# Designing a nanobody against a DUF2621 family protein

The target, a DUF2621 family protein from Omnitrophica bacterium: MTDPDRIPMKWEEETERKFNIVLEQIPALIRGVAETLVSKKAVRIVREDNRQLVEEKDMVAAFFSETPAGFRKDMIRSLEELGVDYKAYGFNAD

The starting nanobody, numbered sequentially along its chain: QVQLVESGGGLVQPGGSLRLSCAASGIILRGKSVGWYRQAPGKQRELVARSPSSSFTKYADSVKGRFTISRDNDKSTVYLQMNSLKPEDTAVYYCNIRTLWPSFYGGGDSWGQGTQVTVSS

Here is the predicted structure of the unmutated complex.
Amino acid sequence: MTDPDRIPMKWEEETERKFNIVLEQIPALIRGVAETLVSKKAVRIVREDNRQLVEEKDMVAAFFSETPAGFRKDMIRSLEELGVDYKAYGFNAD
Amino acid sequence: QVQLVESGGGLVQPGGSLRLSCAASGIILRGKSVGWYRQAPGKQRELVARSPSSSFTKYADSVKGRFTISRDNDKSTVYLQMNSLKPEDTAVYYCNIRTLWPSFYGGGDSWGQGTQVTVSS
Repeated sequence: MTDPDRIPMKWEEETERKFNIVLEQIPALIRGVAETLVSKKAVRIVREDNRQLVEEKDMVAAFFSETPAGFRKDMIRSLEELGVDYKAYGFNAD
Repeated sequence: QVQLVESGGGLVQPGGSLRLSCAASGIILRGKSVGWYRQAPGKQRELVARSPSSSFTKYADSVKGRFTISRDNDKSTVYLQMNSLKPEDTAVYYCNIRTLWPSFYGGGDSWGQGTQVTVSS
């Protein structure tokens, strides 16, 4: 499904690299849906803020928003593996 | 079923080098996060190096530029190349292989028994 929020937004290079690494860690069965939901949310956050670039804080917010409760700890583990300080962006492991 | 066996530890002079290996059986490395930890007497175990994927690594500040983690997914082996060794690197080194997303697949962390590294004049 094509969505304008997905298509022309730029990502900070290191953020996009980390996004792709987290996707590799997500089980293949749900990876495509996860990619779509998280990237779409990250882009929406940026556009609603009148910004032009997805940064680490936007990626993190999107993961916390779109990850089902049963996988929240798994998602947090993936971010921690990459040294992403989600607490600095106002999120917690609870 | 899952077994991790470290090797390559030993006694070495300051400035020397060692290469640690971690042979894994009963587990597929592809898609797993691999890491090395160490514990010196009287101290808490600390992260040395971690590689959540073949394209990303992170190191403790105290070892950056001196240590290199790597893996061979086809041989189910994790490595730690340790160069410019210092007395403060003396510790038992442990291999860790971590299944990410255990709520989906089950599993968790697998640890080796450790290998002693001693850096002394």

All structures and binding effects described here come from computation, and none has been measured.

1. What happens when L100E and W101F are made together in CDR3? The pair is predicted to be neutral, and the parent sequence stays. Leu100 lay against the target's Gln25 and Glu81, whereas glutamate only grazes Asp74. Phenylalanine keeps part of Trp101's footprint but gives up the target's Phe71 and Met75 and the hydrogen bond to Ser78. New CDR2 contacts with the target's Ile21 and Gln25 may offset those losses.

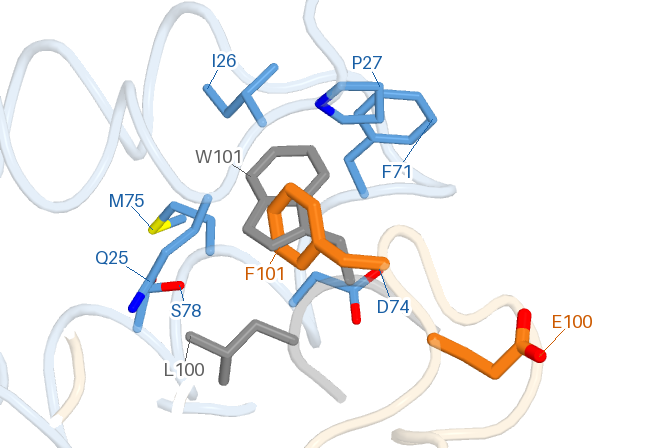
W101F and L100E near the target's Gln25, Phe71, Asp74 and Ser78, with old side chains in gray, new ones in orange and target residues in blue. In every panel, a dashed line is a polar contact in that particular model; the discussion ignores those that don't recur across predictions.

2. How does R98L, also in CDR3, fare? It is predicted to be deleterious. Arg98 forms a salt bridge with the target's Glu81, though it also sits near the like-charged Arg77. With leucine, the nanobody cannot be placed reliably on the target, which suggests the salt bridge is worth more than any relief from repulsion.

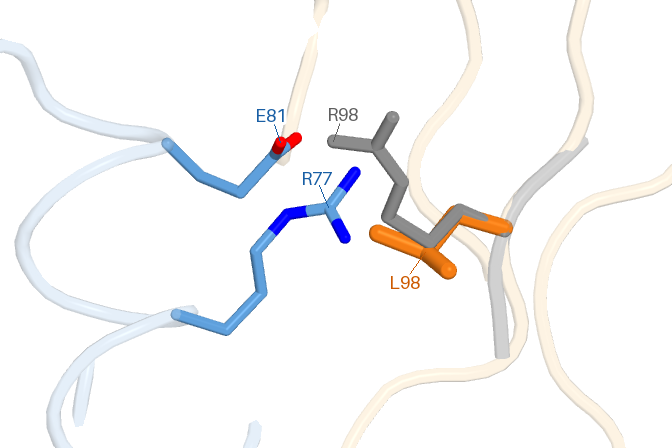
R98L beside the target's Arg77 and Glu81.

3. What about P102S with F104Y, further along CDR3? This pair is predicted to be beneficial and enters the parent sequence. Pro102 only brushed the target's Asp74, but serine makes a backbone hydrogen bond to it, plausibly because it has the amide hydrogen that proline lacks. Tyr104 keeps the target's Pro27 and Phe71 while letting go of Leu29, and the binder's Lys58 gains a hydrogen bond to the backbone of Glu80. This round cannot divide the credit between the swaps.

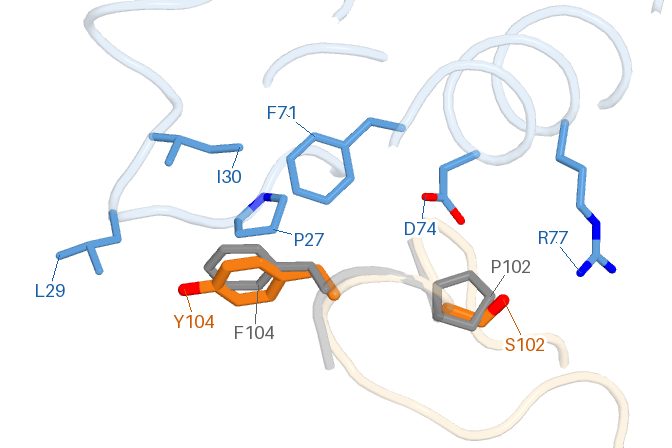
F104Y and P102S with the target's Pro27, Leu29, Phe71 and Asp74.

4. What does S33Y do in CDR1? The predicted effect is deleterious. Ser33 hydrogen-bonds to the target's Glu81, while tyrosine merely rests against it. The binder's Arg50 and Pro52 also lose their packing with Glu81, and Lys58 loses its bond to Glu80, so the ring probably crowds a tight spot.

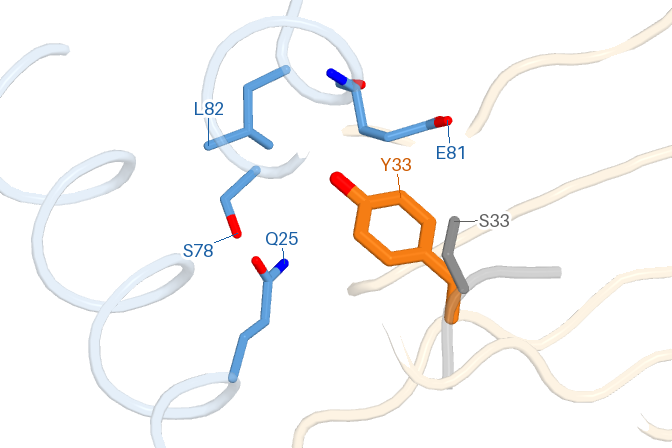
S33Y among the target's Gln25, Ser78, Glu81 and Leu82.

5. How do P52I in CDR2 and L100V in CDR3 work out together? They are predicted to be strongly beneficial, and both are carried forward. Ile52 keeps proline's contact with the target's Glu81 but drops those with Gln25 and Leu82. The shorter Val100 still meets the target's Gln25 and Arg77, trades Glu81 for Ser78, and adds a backbone hydrogen bond to Arg77. Elsewhere, the binder's Ser53 settles against Ile21, and its Lys58 switches to the backbone of Glu81. The loops may seat better overall, though neither swap is tested alone.

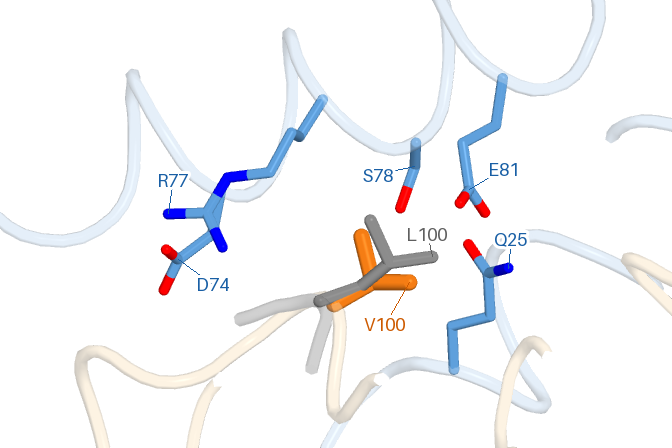
L100V with the target's Gln25, Arg77, Ser78 and Glu81.

6. What comes of pairing S33A with F56Y in CDR2? The result is predicted to be strongly deleterious. Alanine has no hydroxyl to bond with the target's Glu81. Tyr56 keeps phenylalanine's contacts with the target's Ile21 and Leu82, reaches Lys18 and hydrogen-bonds to Glu14. However, the binder's Ser55 and Lys58 lose their bonds to Arg17 and Glu81. Weaker anchoring at Glu81 is a plausible cause, but either swap could contribute.

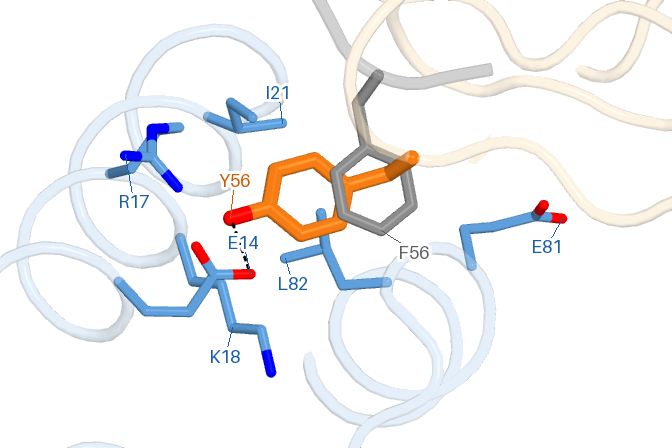
F56Y near the target's Glu14, Lys18, Ile21 and Leu82.

7. And S33R together with T99L in CDR3? This combination is predicted to be strongly deleterious. Arg33 replaces serine's hydrogen bond with a salt bridge to the target's Glu81, while Leu99 loses threonine's faint contact with Arg77. The charges match, yet the binder's Ser53, Ser55 and Lys58 lose their respective holds on Ile21, Arg17 and Glu81. The long arginine may be displacing CDR2.

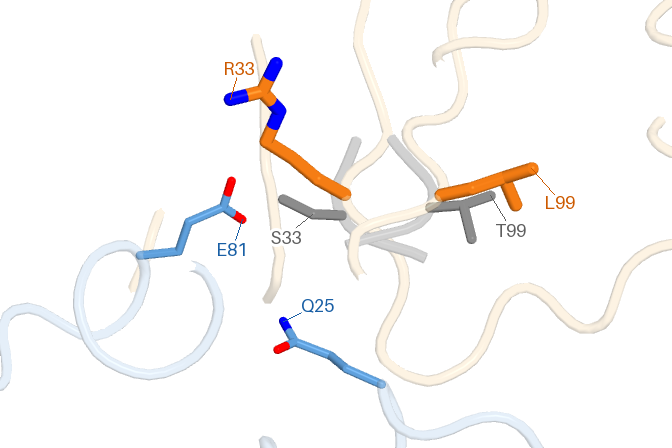
S33R and T99L with the target's Gln25 and Glu81.

8. What if S33R is paired with Y105W in CDR3 instead? A deleterious effect is predicted. Trp105 keeps tyrosine's contacts with the target's Pro27 and Leu29 and extends to Phe71. Arg33 again forms a salt bridge with Glu81, and the same CDR2 contacts disappear, although Ser55 finds a different hydrogen bond to the target's Arg17 and Phe56 reaches Lys18. The recurring pattern points toward Arg33, leaving the tryptophan's own effect unknown.

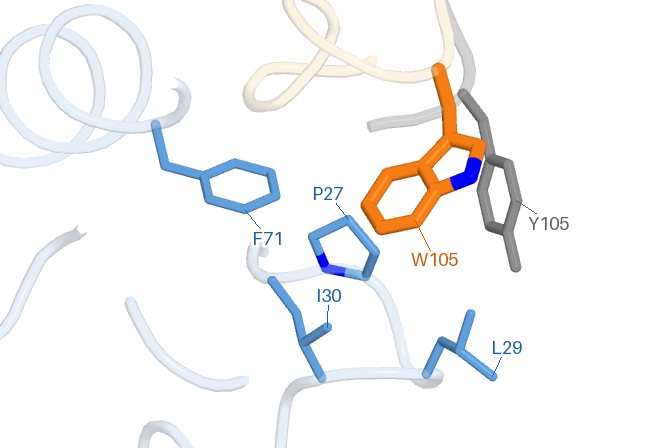
Y105W beside the target's Pro27, Leu29, Ile30 and Phe71.

9. How does the design respond to R98K? The swap is predicted to be strongly deleterious. Lysine retains the salt bridge to the target's Glu81, so the contacts do not explain the drop. Arginine's flat guanidinium group may offer a geometry that lysine cannot copy, which would also fit the result with leucine.

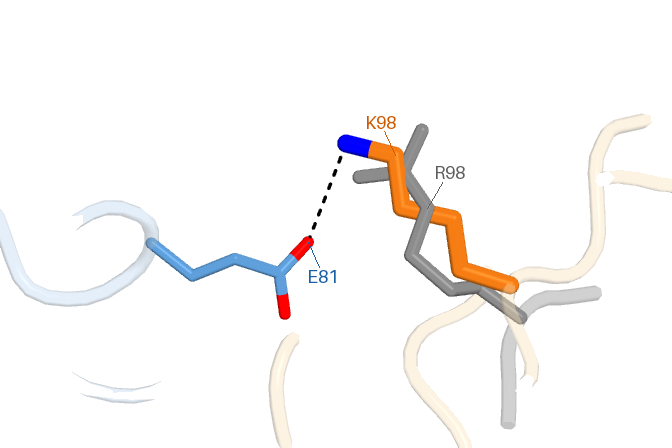
R98K next to the target's Glu81.

10. What does Y104F, a return to the starting residue, do? It is predicted to be neutral, and Tyr104 stays. In this parent sequence tyrosine rests only on the target's Phe71, while phenylalanine also reaches Pro27, Leu29 and Ile30. The broader contact brings no clear gain. Either ring seems acceptable, hinting that P102S mattered more in round 3.

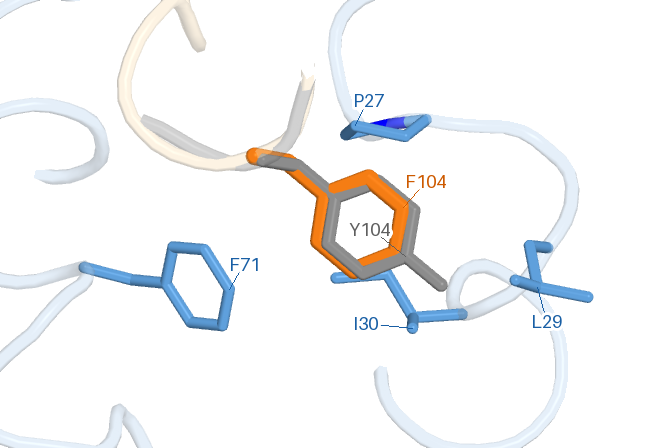
Y104F with the target's Pro27, Leu29, Ile30 and Phe71.

11. Where does S102T leave the design? The change is predicted to be deleterious. Ser102 now sits only loosely against the target's Asp74 and Arg77, and threonine makes a backbone hydrogen bond to Asp74, so the contacts alone would suggest the opposite. Branching close to the backbone may suit this part of the loop poorly.

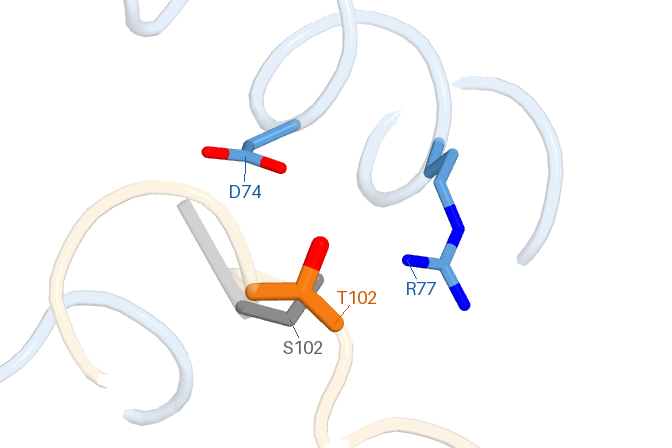
S102T near the target's Asp74 and Arg77.

12. What is the effect of S53V in CDR2? It comes out as deleterious in the prediction. Valine keeps serine's contact with the target's Ile21 and adds one with Glu24. Putting a nonpolar group beside that carboxylate could hinder its hydration without supplying a bonding partner.

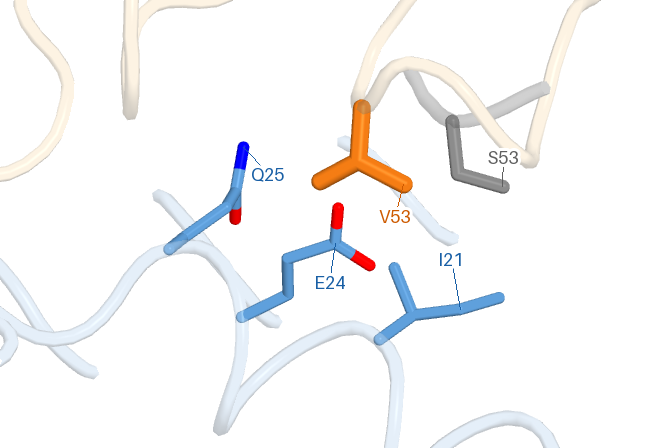
S53V beside the target's Ile21, Glu24 and Gln25.

13. How does S33N do on its own? It is predicted to be strongly deleterious. Asparagine keeps the hydrogen bond to the target's Glu81 and adds another to Gln25. The binder's Ile52 gains contact with Leu82, but Lys58 loses the backbone of Glu81. Taken with the tyrosine, alanine and arginine variants, this suggests that position 33 needs both serine's small size and its hydroxyl.

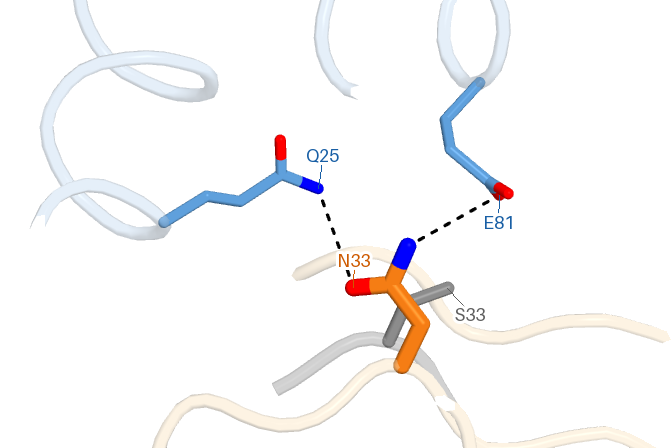
S33N with the target's Gln25 and Glu81.

14. What about S102H? Histidine is predicted to be beneficial and joins the parent sequence. Where serine made only glancing contact, His102 forms a backbone hydrogen bond to the target's Asp74 and both hydrogen-bonds to and leans against Arg77. The neighboring Trp101 also gains a bond to the backbone of Asp74. Since threonine bonded to Asp74 too, engaging Arg77 and securing Trp101 are the likelier sources of the gain.

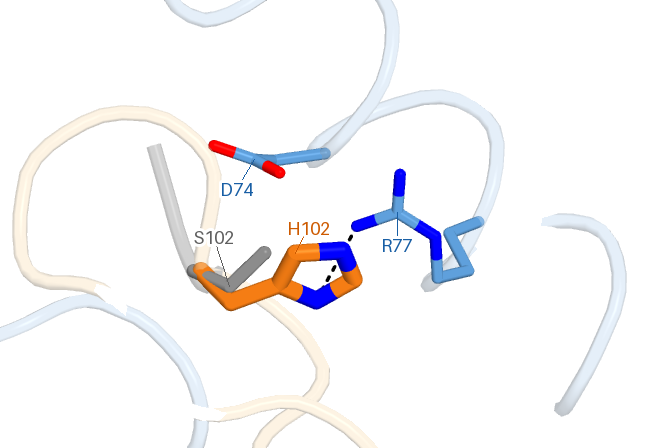
S102H with the target's Asp74 and Arg77.

15. What follows from K58H in CDR2 combined with W101N? The prediction is strongly deleterious. Lys58 bonded to the backbone of the target's Glu81. Trp101 spanned the target's Gln25, Ile26, Pro27, Phe71, Asp74 and Met75, with hydrogen bonds to Asp74 and Ser78. After the swaps, no dependable binding arrangement emerges. Asparagine probably cannot fill the space of a large aromatic ring, although the loss of lysine may share the blame.

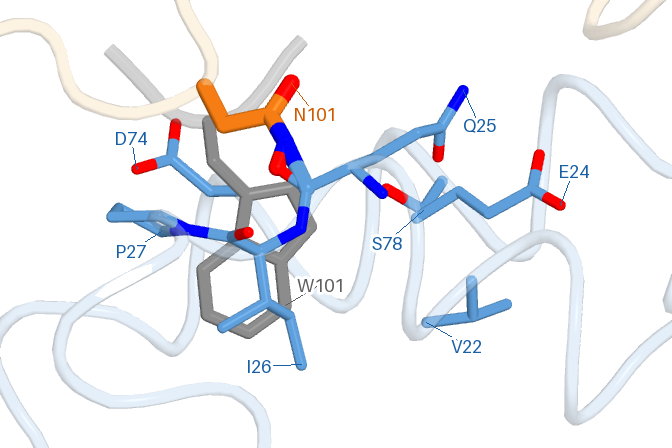
W101N amid the target's Gln25, Ile26, Pro27, Asp74 and Ser78.

16. How do H102E and S103Y play out in CDR3? Together they are predicted to be strongly deleterious. Glu102 gives up histidine's bonds to the target's Asp74 and Arg77, and only skims Phe71 and the like-charged Asp74. Ser103 bonded to Asp74 through both backbone and side chain, whereas tyrosine finds no lasting partner. The binder's Val100 and Trp101 lose hydrogen bonds as well, so this whole stretch appears to loosen.

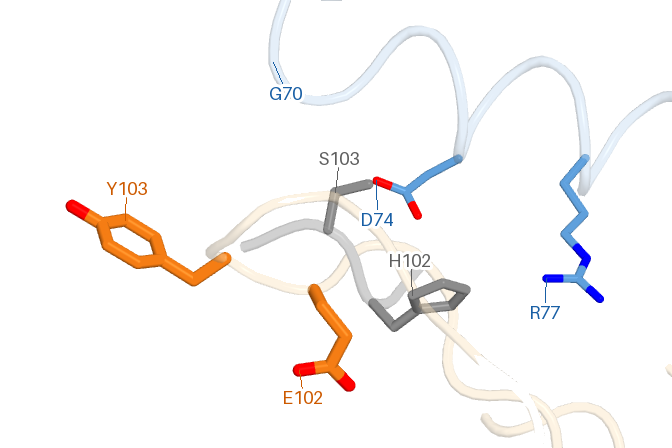
H102E and S103Y near the target's Gly70, Asp74 and Arg77.

17. What does G31T do in CDR1? A deleterious outcome is predicted. The binder's Gly31 lies at the fringe of the interface, just within reach of the target's Glu24 and Gln25, and threonine adds only a faint contact with the target's Arg31. The contacts offer little explanation, but the loop may rely on glycine's backbone freedom.

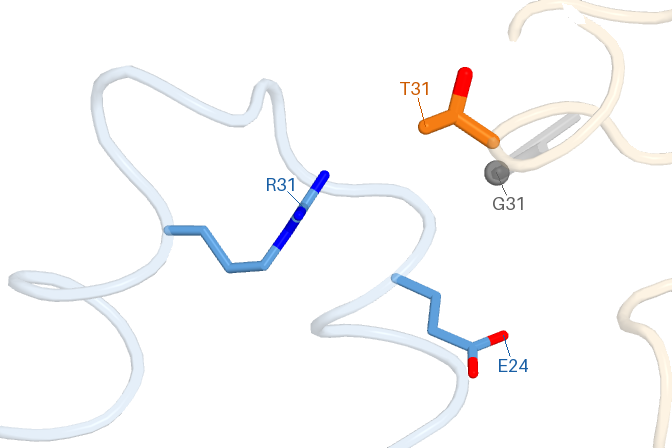
The binder's G31T swap near the target's Glu24 and Arg31.

18. What happens when S33N is combined with Y105F? The two are predicted to be strongly deleterious. Phe105 extends tyrosine's contact with the target's Pro27 and Leu29 to Ile30 and Phe71, and Asn33 again bonds to Gln25 and Glu81. S33N alone caused a large drop in round 13, so it could account for this one. This time the binder's Lys58 keeps its bond, so losing that bond cannot be the whole explanation for asparagine.

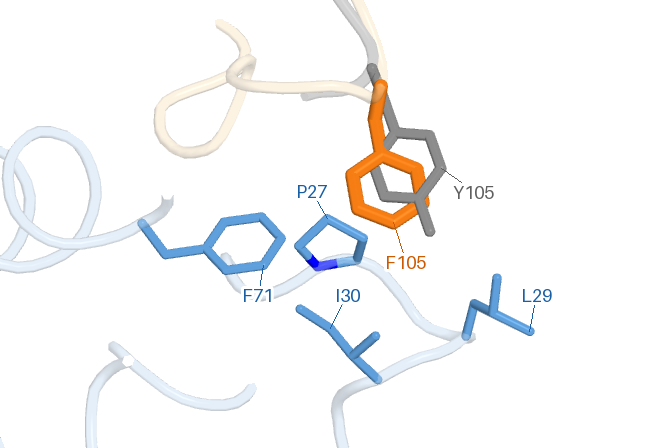
Y105F with the target's Pro27, Leu29, Ile30 and Phe71.

19. What is the result of R50G in CDR2? It is predicted to be deleterious. Arg50 formed a salt bridge with the target's Glu81 in the starting design but now hardly reaches it, and glycine makes no stable contact. The arginine may still contribute favorable charge or support neighboring binder residues.

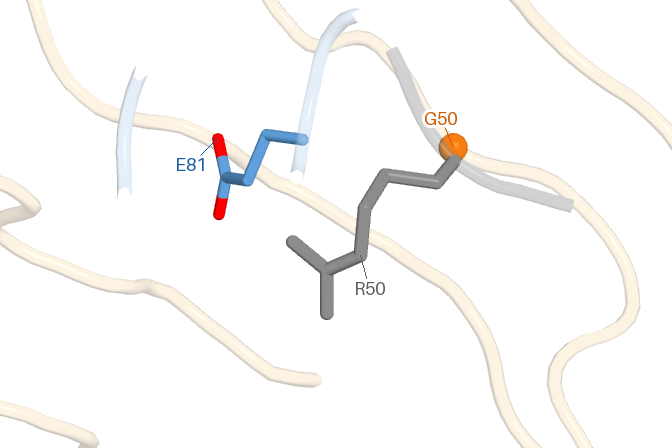
R50G near the target's Glu81.

The best design is the parent sequence from round 14, which differs from the start by P52I, L100V, P102H and F104Y. It is predicted to bind far better than the starting nanobody, and its modelled interface is a confident one.

Its sequence: QVQLVESGGGLVQPGGSLRLSCAASGIILRGKSVGWYRQAPGKQRELVARSISSSFTKYADSVKGRFTISRDNDKSTVYLQMNSLKPEDTAVYYCNIRTVWHSYYGGGDSWGQGTQVTVSS

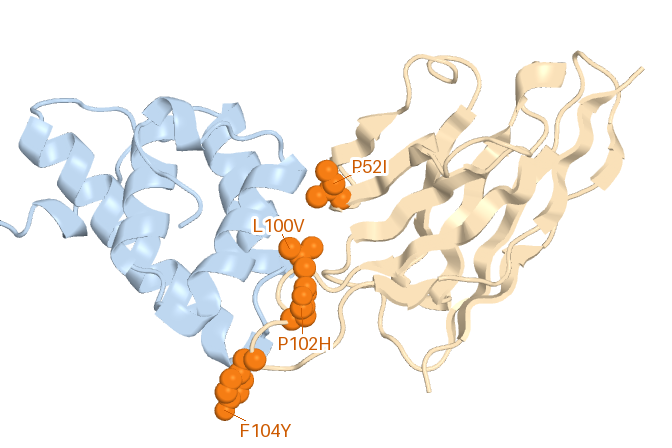
The final complex, with the target in pale blue, the binder in pale orange and the side chains that differ from the start as orange spheres.

So what does this target want from a binder? The predictions favor a close-fitting polar group around its Glu81: a small hydroxyl from Ser33, a salt bridge from Arg98 and a bond to its backbone from Lys58, with Arg50 retained nearby. They also favor the nonpolar Ile52 and Val100, whose benefit is seen only as a pair.

In CDR3, the predictions favor a large aromatic at 101, lying between the target's Gln25–Pro27 stretch and the helix carrying Phe71 to Ser78. Tryptophan is the residue retained, though phenylalanine is tolerated alongside L100E. His102 and the small, polar Ser103 supply hydrogen bonds to the target's Asp74, with histidine also engaging Arg77. Aromatic rings at 104 and 105 cover the target's hydrophobic Pro27, Leu29 and Phe71, and either tyrosine or phenylalanine serves at 104. In CDR2, Ser53 and Phe56 meet the target's Ile21, while Ser55 bonds to Arg17.

The predictions argue against replacing Ser33 or Arg98, even with side chains that keep a bond to Glu81. They also disfavor the branched residues tried at 31, 53 and 102, glycine at 50, and the pairs K58H with W101N and H102E with S103Y. Added contacts often fail to improve predicted binding here, so a swap is best judged by how well the rest of the interface holds around it.